Scientist: The target is a YCII-related domain-containing protein from Bacillaceae.

Target sequence: MNKFVVFLKGKRNGKLDSSLLARHIEHLRQLNRAGQMVIAGPLKNNEQAMIILNCNGIDEAIRLVEKDPFIKEKYYITYDINELIVANEENNWLMDNSQTKGNLVH

Starting minibinder: LSFLELLERAGDSPEDFREDGSEPVLVSIEPIEGEDEDEDDELPYRVRLALANGRRRGVAVSREEADAYRELARQ

Predicted structure:
């Protein structure tokens, strides 16, 4: 299981009704029940939303995002997906990670 | 008309893919299935792009834009 950071962008004003909102909430509930979502929410700028997915790969992440009623009905017209390299105590906050070492200056 | 312009219109930062001169790569252009009959006629297609380091973008576009981007990809 890998983590994917998703941004929803290009919000279309006037395209959200109570039915679409309810279908989006049910989509989030299904992700949560399946252990496929870490956290989600709109950003304070009222223009974008963010979702962190927990799934097996980028192709599954795309499928899950494209099932979101907000994406299918184009309340947001754009999604952006990038894999998260998790930093935590068990991996010593990525100190020995190859990407971190490649970014160090000599 | 370029894929860079599409990403900028979709709210991307130019810095996300410009640092080393890499270009977005077209993955597919396909109809969005299950759309409502009214508003979905305006943006009935999705352009899927791959960016550097495995990053992915999907953008809903008009039929005219989809046709233009298909022609761009042939060149």

Colleague: All structures and binding effects here are computed estimates, untested by experiment.

Scientist: The binder's loop residue Glu39 has no steady target contact. Would skipping E39Y mean missing a better binder?

Colleague: No, predicted binding is about the same. Tyrosine finds no lasting partner either, so the starting design remains the running best.

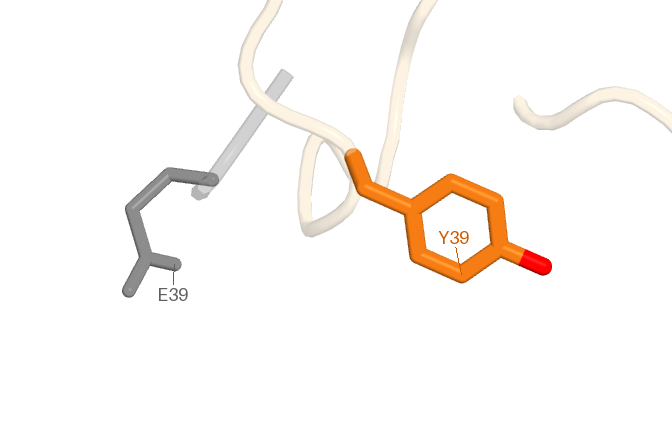
E39Y, with the old binder overlaid on the new pose, the old side chain gray and the new orange; target residues, blue in close-ups, are too distant to appear. In every panel, a dashed line is a polar contact in that particular model; a bond that most other predictions lack is treated as absent in the text.

Scientist: E33D shortens a loop residue that grazes the target's Lys72. Which way does it push binding?

Colleague: Neither way in the model, so Glu33 stays. Aspartate keeps the same charge and the same faint contact.

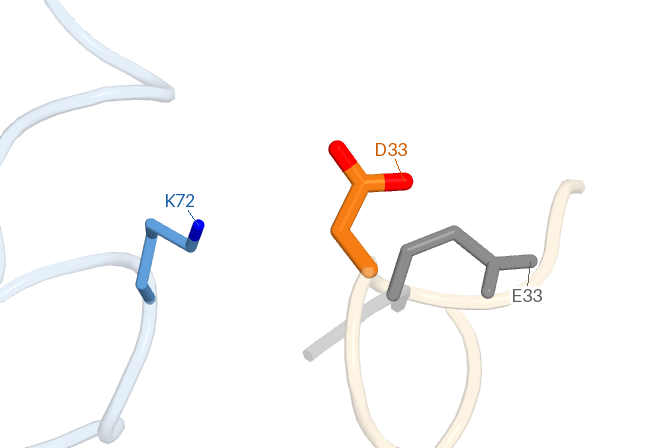
E33D beside the target's Lys72.

Scientist: The binder's Ile32, in that loop, rests against the target's Lys74. Would I32E lose grip?

Colleague: No, its predicted grip holds level, and Ile32 stays. Glutamate keeps the packing and adds a salt bridge to Lys74. Elsewhere the binder gains one hydrogen bond but loses another and a salt bridge, so the changes may cancel.

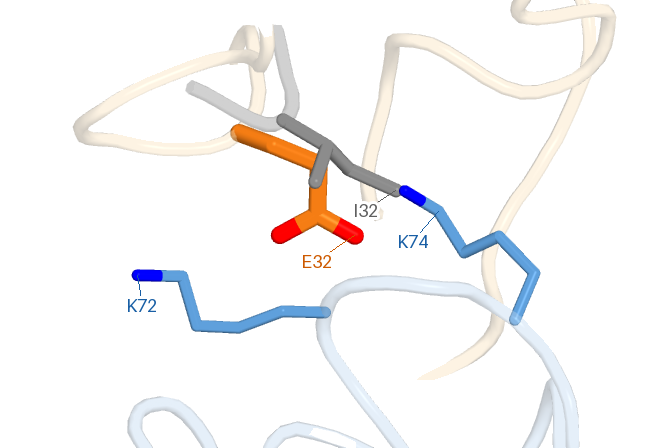
I32E with the target's Lys72 and Lys74.

Scientist: Arg56, in the binder's third strand, packs against the target's Ile58 and Ile62 and pairs backbones with Ile81. What happens with R56K?

Colleague: Binding likely stays put, and the edit isn't kept. Lysine preserves those contacts, probably because it also offers the isoleucines a long hydrocarbon stem.

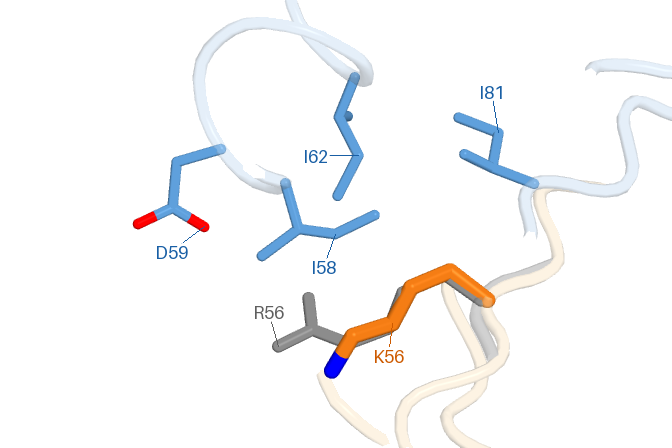
R56K among the target's Ile58, Asp59, Ile62 and Ile81.

Scientist: E39S returns to the binder's unpartnered Glu39. Would I miss a gain by leaving it out?

Colleague: No, it is expected to bind about the same and isn't carried forward. Serine makes no steady contact, suggesting that this position has little say in binding.

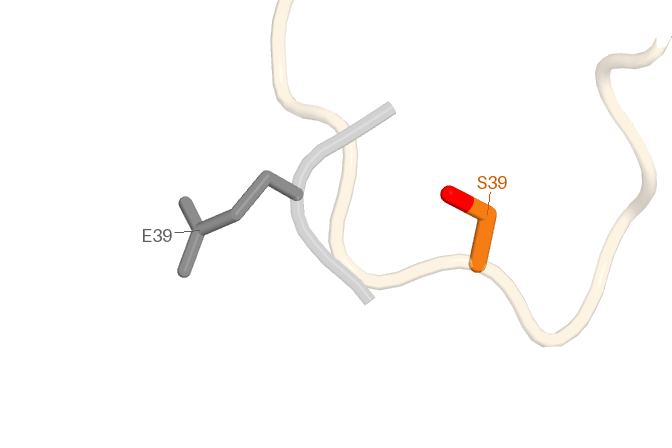
E39S, with the old binder overlaid on the new pose and no target residue near enough to draw.

Scientist: Arg55, in the third strand, forms a salt bridge with the target's Asp80, touches Asn82 and lies near Lys9. In which direction does R55I move binding?

Colleague: Upward, by prediction, making this mutant the running best. Isoleucine packs against Asp80 and Asn82. Removing a positive charge near Lys9 plausibly outweighs losing the salt bridge.

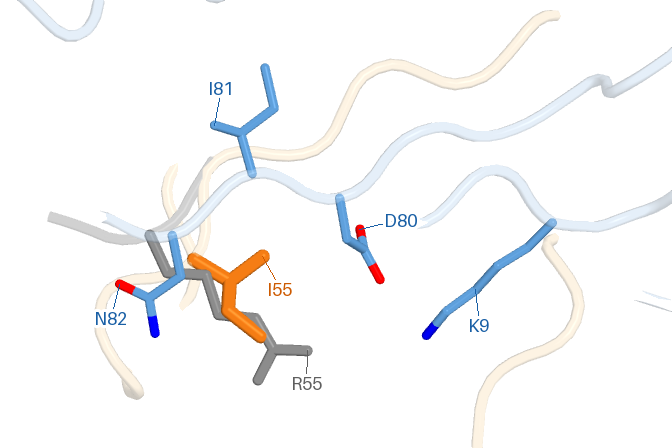
R55I with the target's Lys9, Asp80, Ile81 and Asn82.

Scientist: The binder's Arg57 now touches the target's Thr78, bridges to Asp80 and also sits near Lys9. Would R57A loosen the grip?

Colleague: No, the modeled grip tightens, and R57A joins the running best. Alanine still touches Asp80, while the binder's Asp12 now packs against Lys9 and its Phe17 against Asp80. Losing arginine probably eases repulsion and makes room for those neighbors.

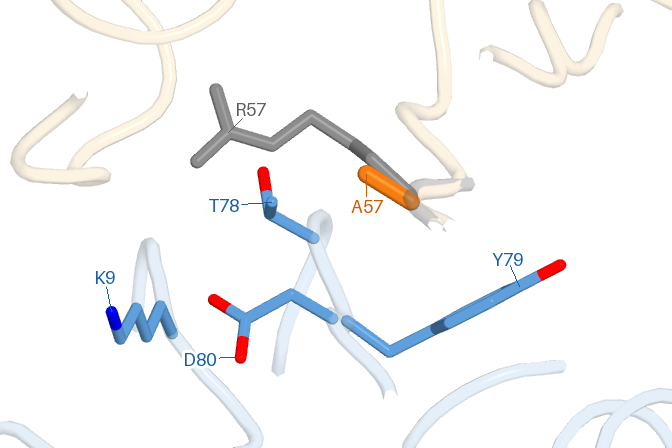
R57A facing the target's Lys9, Thr78, Tyr79 and Asp80.

Scientist: The binder's Asp12 forms a salt bridge with the target's Lys9, close to the like-charged Asp80, and Gly34 just brushes Lys72. What happens with the loop edits D12E and G34S together?

Colleague: Binding likely rises, and both enter the running best. The longer Glu12 keeps the bridge and also packs against Thr78 and Asp80. Ser34 hydrogen-bonds to the target's Glu73, which gains a backbone hydrogen bond with the binder's Glu35 too. Extra reach and a better anchored loop could both help, but neither edit can be credited alone.

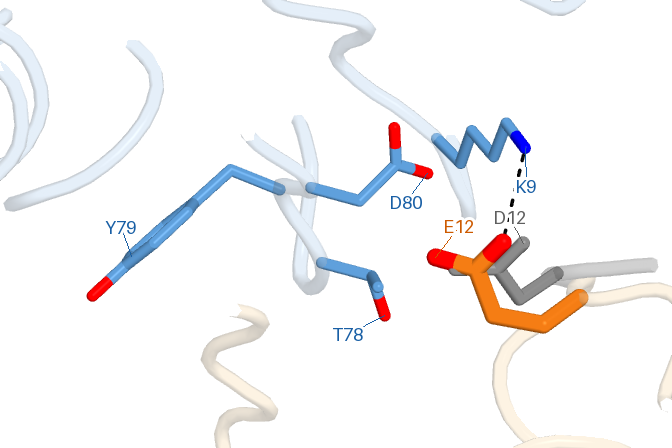
D12E with the target's Lys9, Thr78, Tyr79 and Asp80.

Scientist: Ala10, in the binder's first helix, packs against the target's Thr78 and makes a backbone hydrogen bond to it. Ala60, in the third strand, touches Lys74 and Ile77 and pairs backbones with Ile77. Would passing over A10Q with A60E cost me a better binder?

Colleague: No, drop it: predicted binding falls sharply. The model gives no reliable bound arrangement, so new contacts can't be read. Larger polar side chains may not fit these close quarters, though either edit could be responsible.

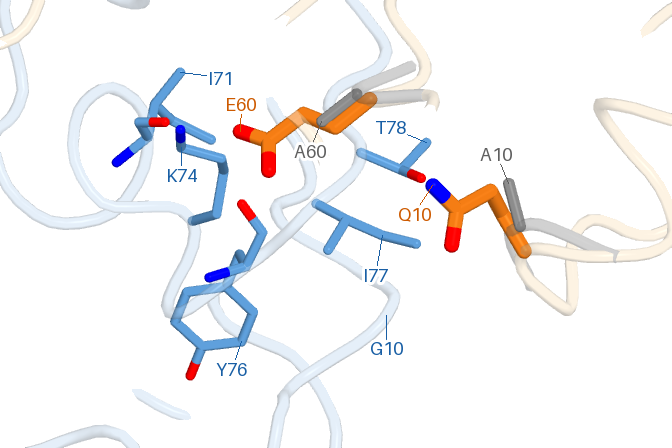
A10Q and A60E overlaid on the earlier pose, near the target's Gly10, Ile71, Lys74, Tyr76, Ile77 and Thr78.

Scientist: And A10L alone, replacing that alanine against the target's Thr78? Which way does binding go?

Colleague: Downward in the prediction, so Ala10 stays. Leucine hardly reaches Thr78, the backbone hydrogen bond disappears, and the binder's Glu12 loses its packing there too. Extra bulk probably keeps the helix from settling close.

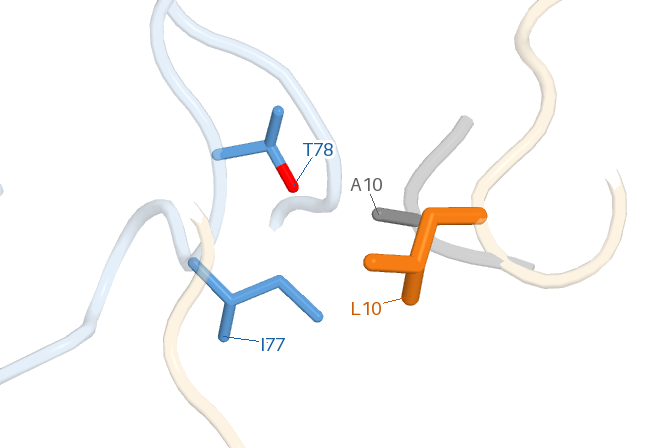
A10L beside the target's Ile77 and Thr78.

Scientist: In the running best, Ile55 leans on the target's Asn82. Would I55A lose grip?

Colleague: No, the computed grip is about the same, and Ile55 stays. Alanine only skims Ile81 and Asn82. That suggests the earlier gain owes more to removing arginine than to isoleucine's packing.

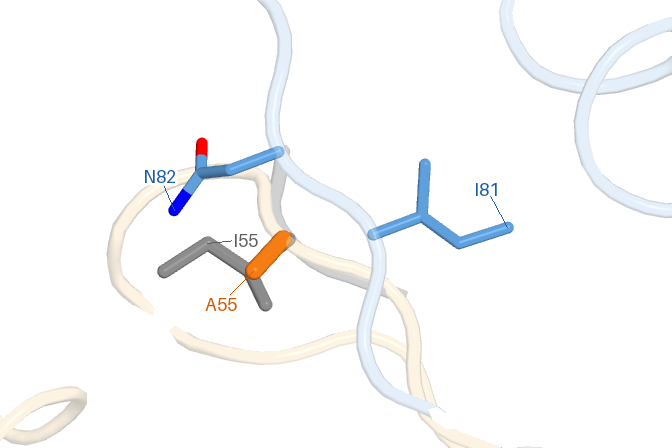
I55A near the target's Ile81 and Asn82.

Scientist: The binder's Ala60 rests its methyl group against the target's Lys74 and Ile77. What becomes of binding with A60G?

Colleague: It likely drops, so the alanine is retained. Glycine keeps the backbone bond to Ile77 but loses the packing, and salt bridges gained elsewhere don't compensate. The methyl probably fills a small space, and glycine's flexibility may also unsettle the strand.

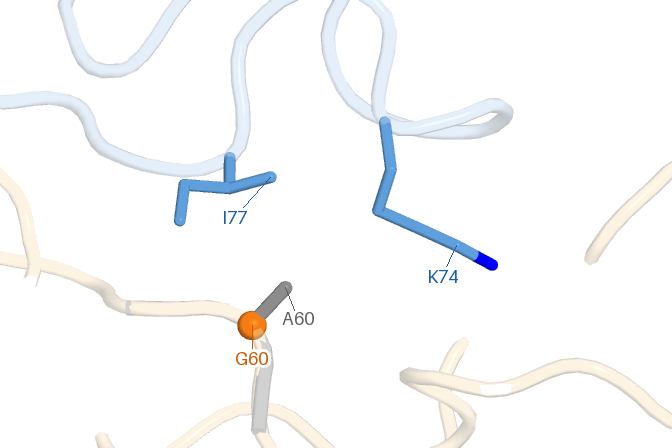
A60G with the target's Lys74 and Ile77.

Scientist: The binder's Ser34 hydrogen-bonds to the target's Glu73, and Gly58, in the third strand, pairs backbones with Tyr79. Would I miss an improvement by skipping S34D with G58M?

Colleague: No, binding is predicted to decline steeply, and both are discarded. Met58 keeps the pairing and packs against Ile62 and Tyr79. But Asp34 has no steady partner, and its loop loses contacts with the target's Arg23, Lys72 and Glu73. Repulsion from Glu73 or crowding by methionine could explain it; this mutant can't separate them.

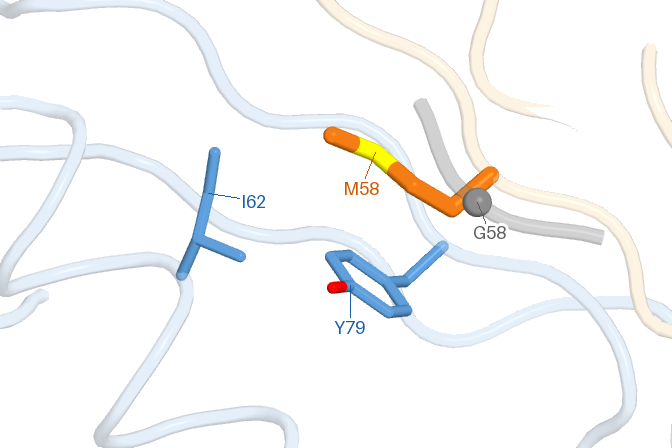
G58M against the target's Ile62 and Tyr79.

Scientist: The binder's loop residue Asp40 makes no lasting target contact. Where does D40N send binding?

Colleague: Nowhere, according to the model, and the running best stands. Asparagine is equally unpartnered, so this charge seems to matter little.

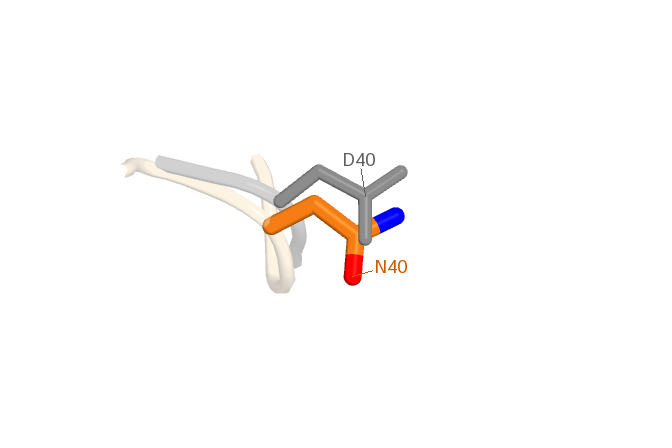
D40N, with no target residue close enough to draw.

Scientist: The binder's Glu12 bridges to the target's Lys9 and packs against Thr78 and Asp80. Arg48, in the second strand, bridges to the target's Glu66. Would E12K with R48Y weaken the grip?

Colleague: Yes, the predicted grip loosens greatly, so neither is kept. Lys12 bridges to Asp80 but loses the packing and sets a positive charge beside Lys9. Tyr48 trades the salt bridge for a hydrogen bond and packing with Glu66. Repulsion near Lys9 would fit the results at binder positions 55 and 57, but either edit may contribute.

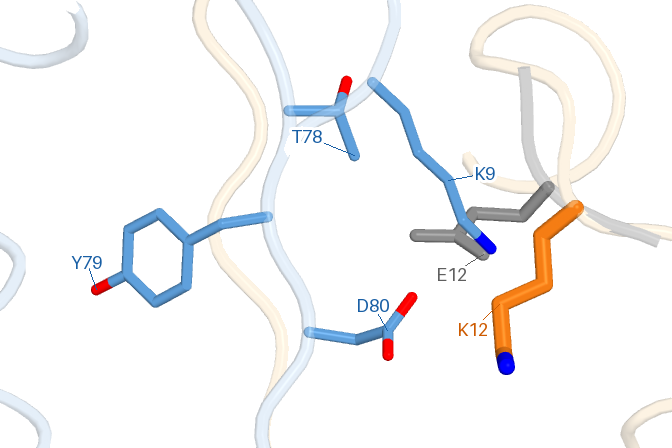
E12K with the target's Lys9, Thr78, Tyr79 and Asp80.

Scientist: The binder's Glu33 only grazes the target's Lys72. What happens with E33Y?

Colleague: Binding likely falls, and Glu33 stays. Tyrosine grazes Lys72 too, while the binder's Leu43 loses contact with the target's Arg12 and its Arg46 gains a bridge to Glu66. These contacts don't clearly explain the decline. Since aspartate is tolerated, negative charge may help here.

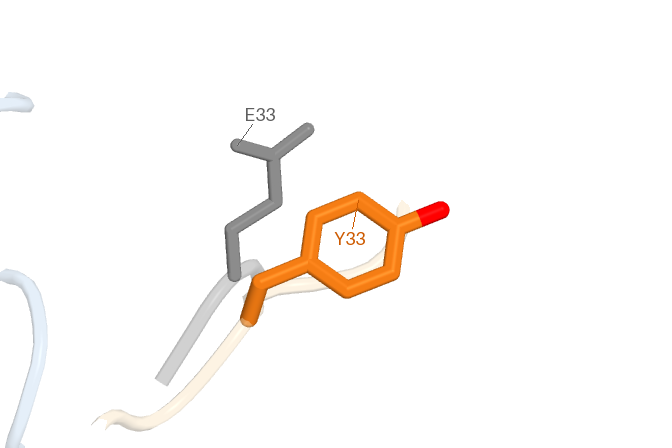
E33Y, with no target residue near enough to show.

Scientist: Which design comes out best overall?

Colleague: The one carrying D12E, G34S, R55I and R57A. It has a confidently modeled interface and is predicted to bind far better than the start.

Final sequence: LSFLELLERAGESPEDFREDGSEPVLVSIEPIESEDEDEDDELPYRVRLALANGIRAGVAVSREEADAYRELARQ

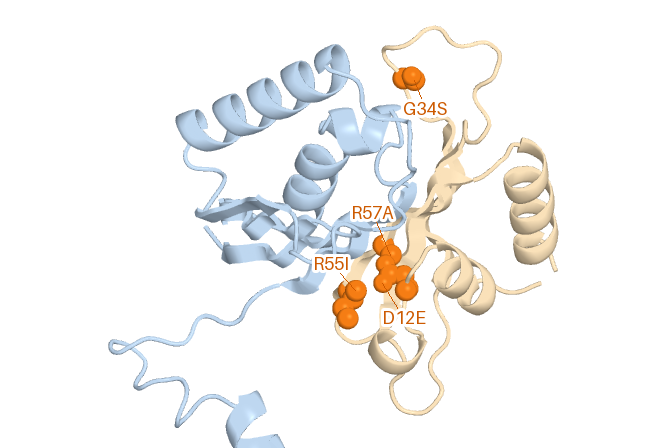
The final complex, with the target pale blue, the binder pale orange and side chains that differ from the start as orange spheres.

Scientist: So what does this target want from a binder?

Colleague: The predictions favor a strand whose positions 56, 58 and 60 pair backbones with the target's Ile81, Tyr79 and Ile77. On the binder, they favor arginine or lysine at 56 to lie against Ile58 and Ile62, small or moderate uncharged side chains at 55 and 57, and alanine at 10 and 60.

With less certainty, because these positions change only in paired edits, they support Glu12 facing the target's Lys9, Ser34 facing Glu73, Arg48 facing Glu66, and glycine at 58. The binder's acidic loop also forms modeled salt bridges with the target's Arg12, Arg23, Lys72 and Lys74, while its positions 39 and 40 appear tolerant.

Above all, the predictions argue against positive charge near the target's Lys9, even when it offers a salt bridge to Asp80. They also disfavor bulk at binder position 10, glycine at 60 and tyrosine in place of the acid at 33.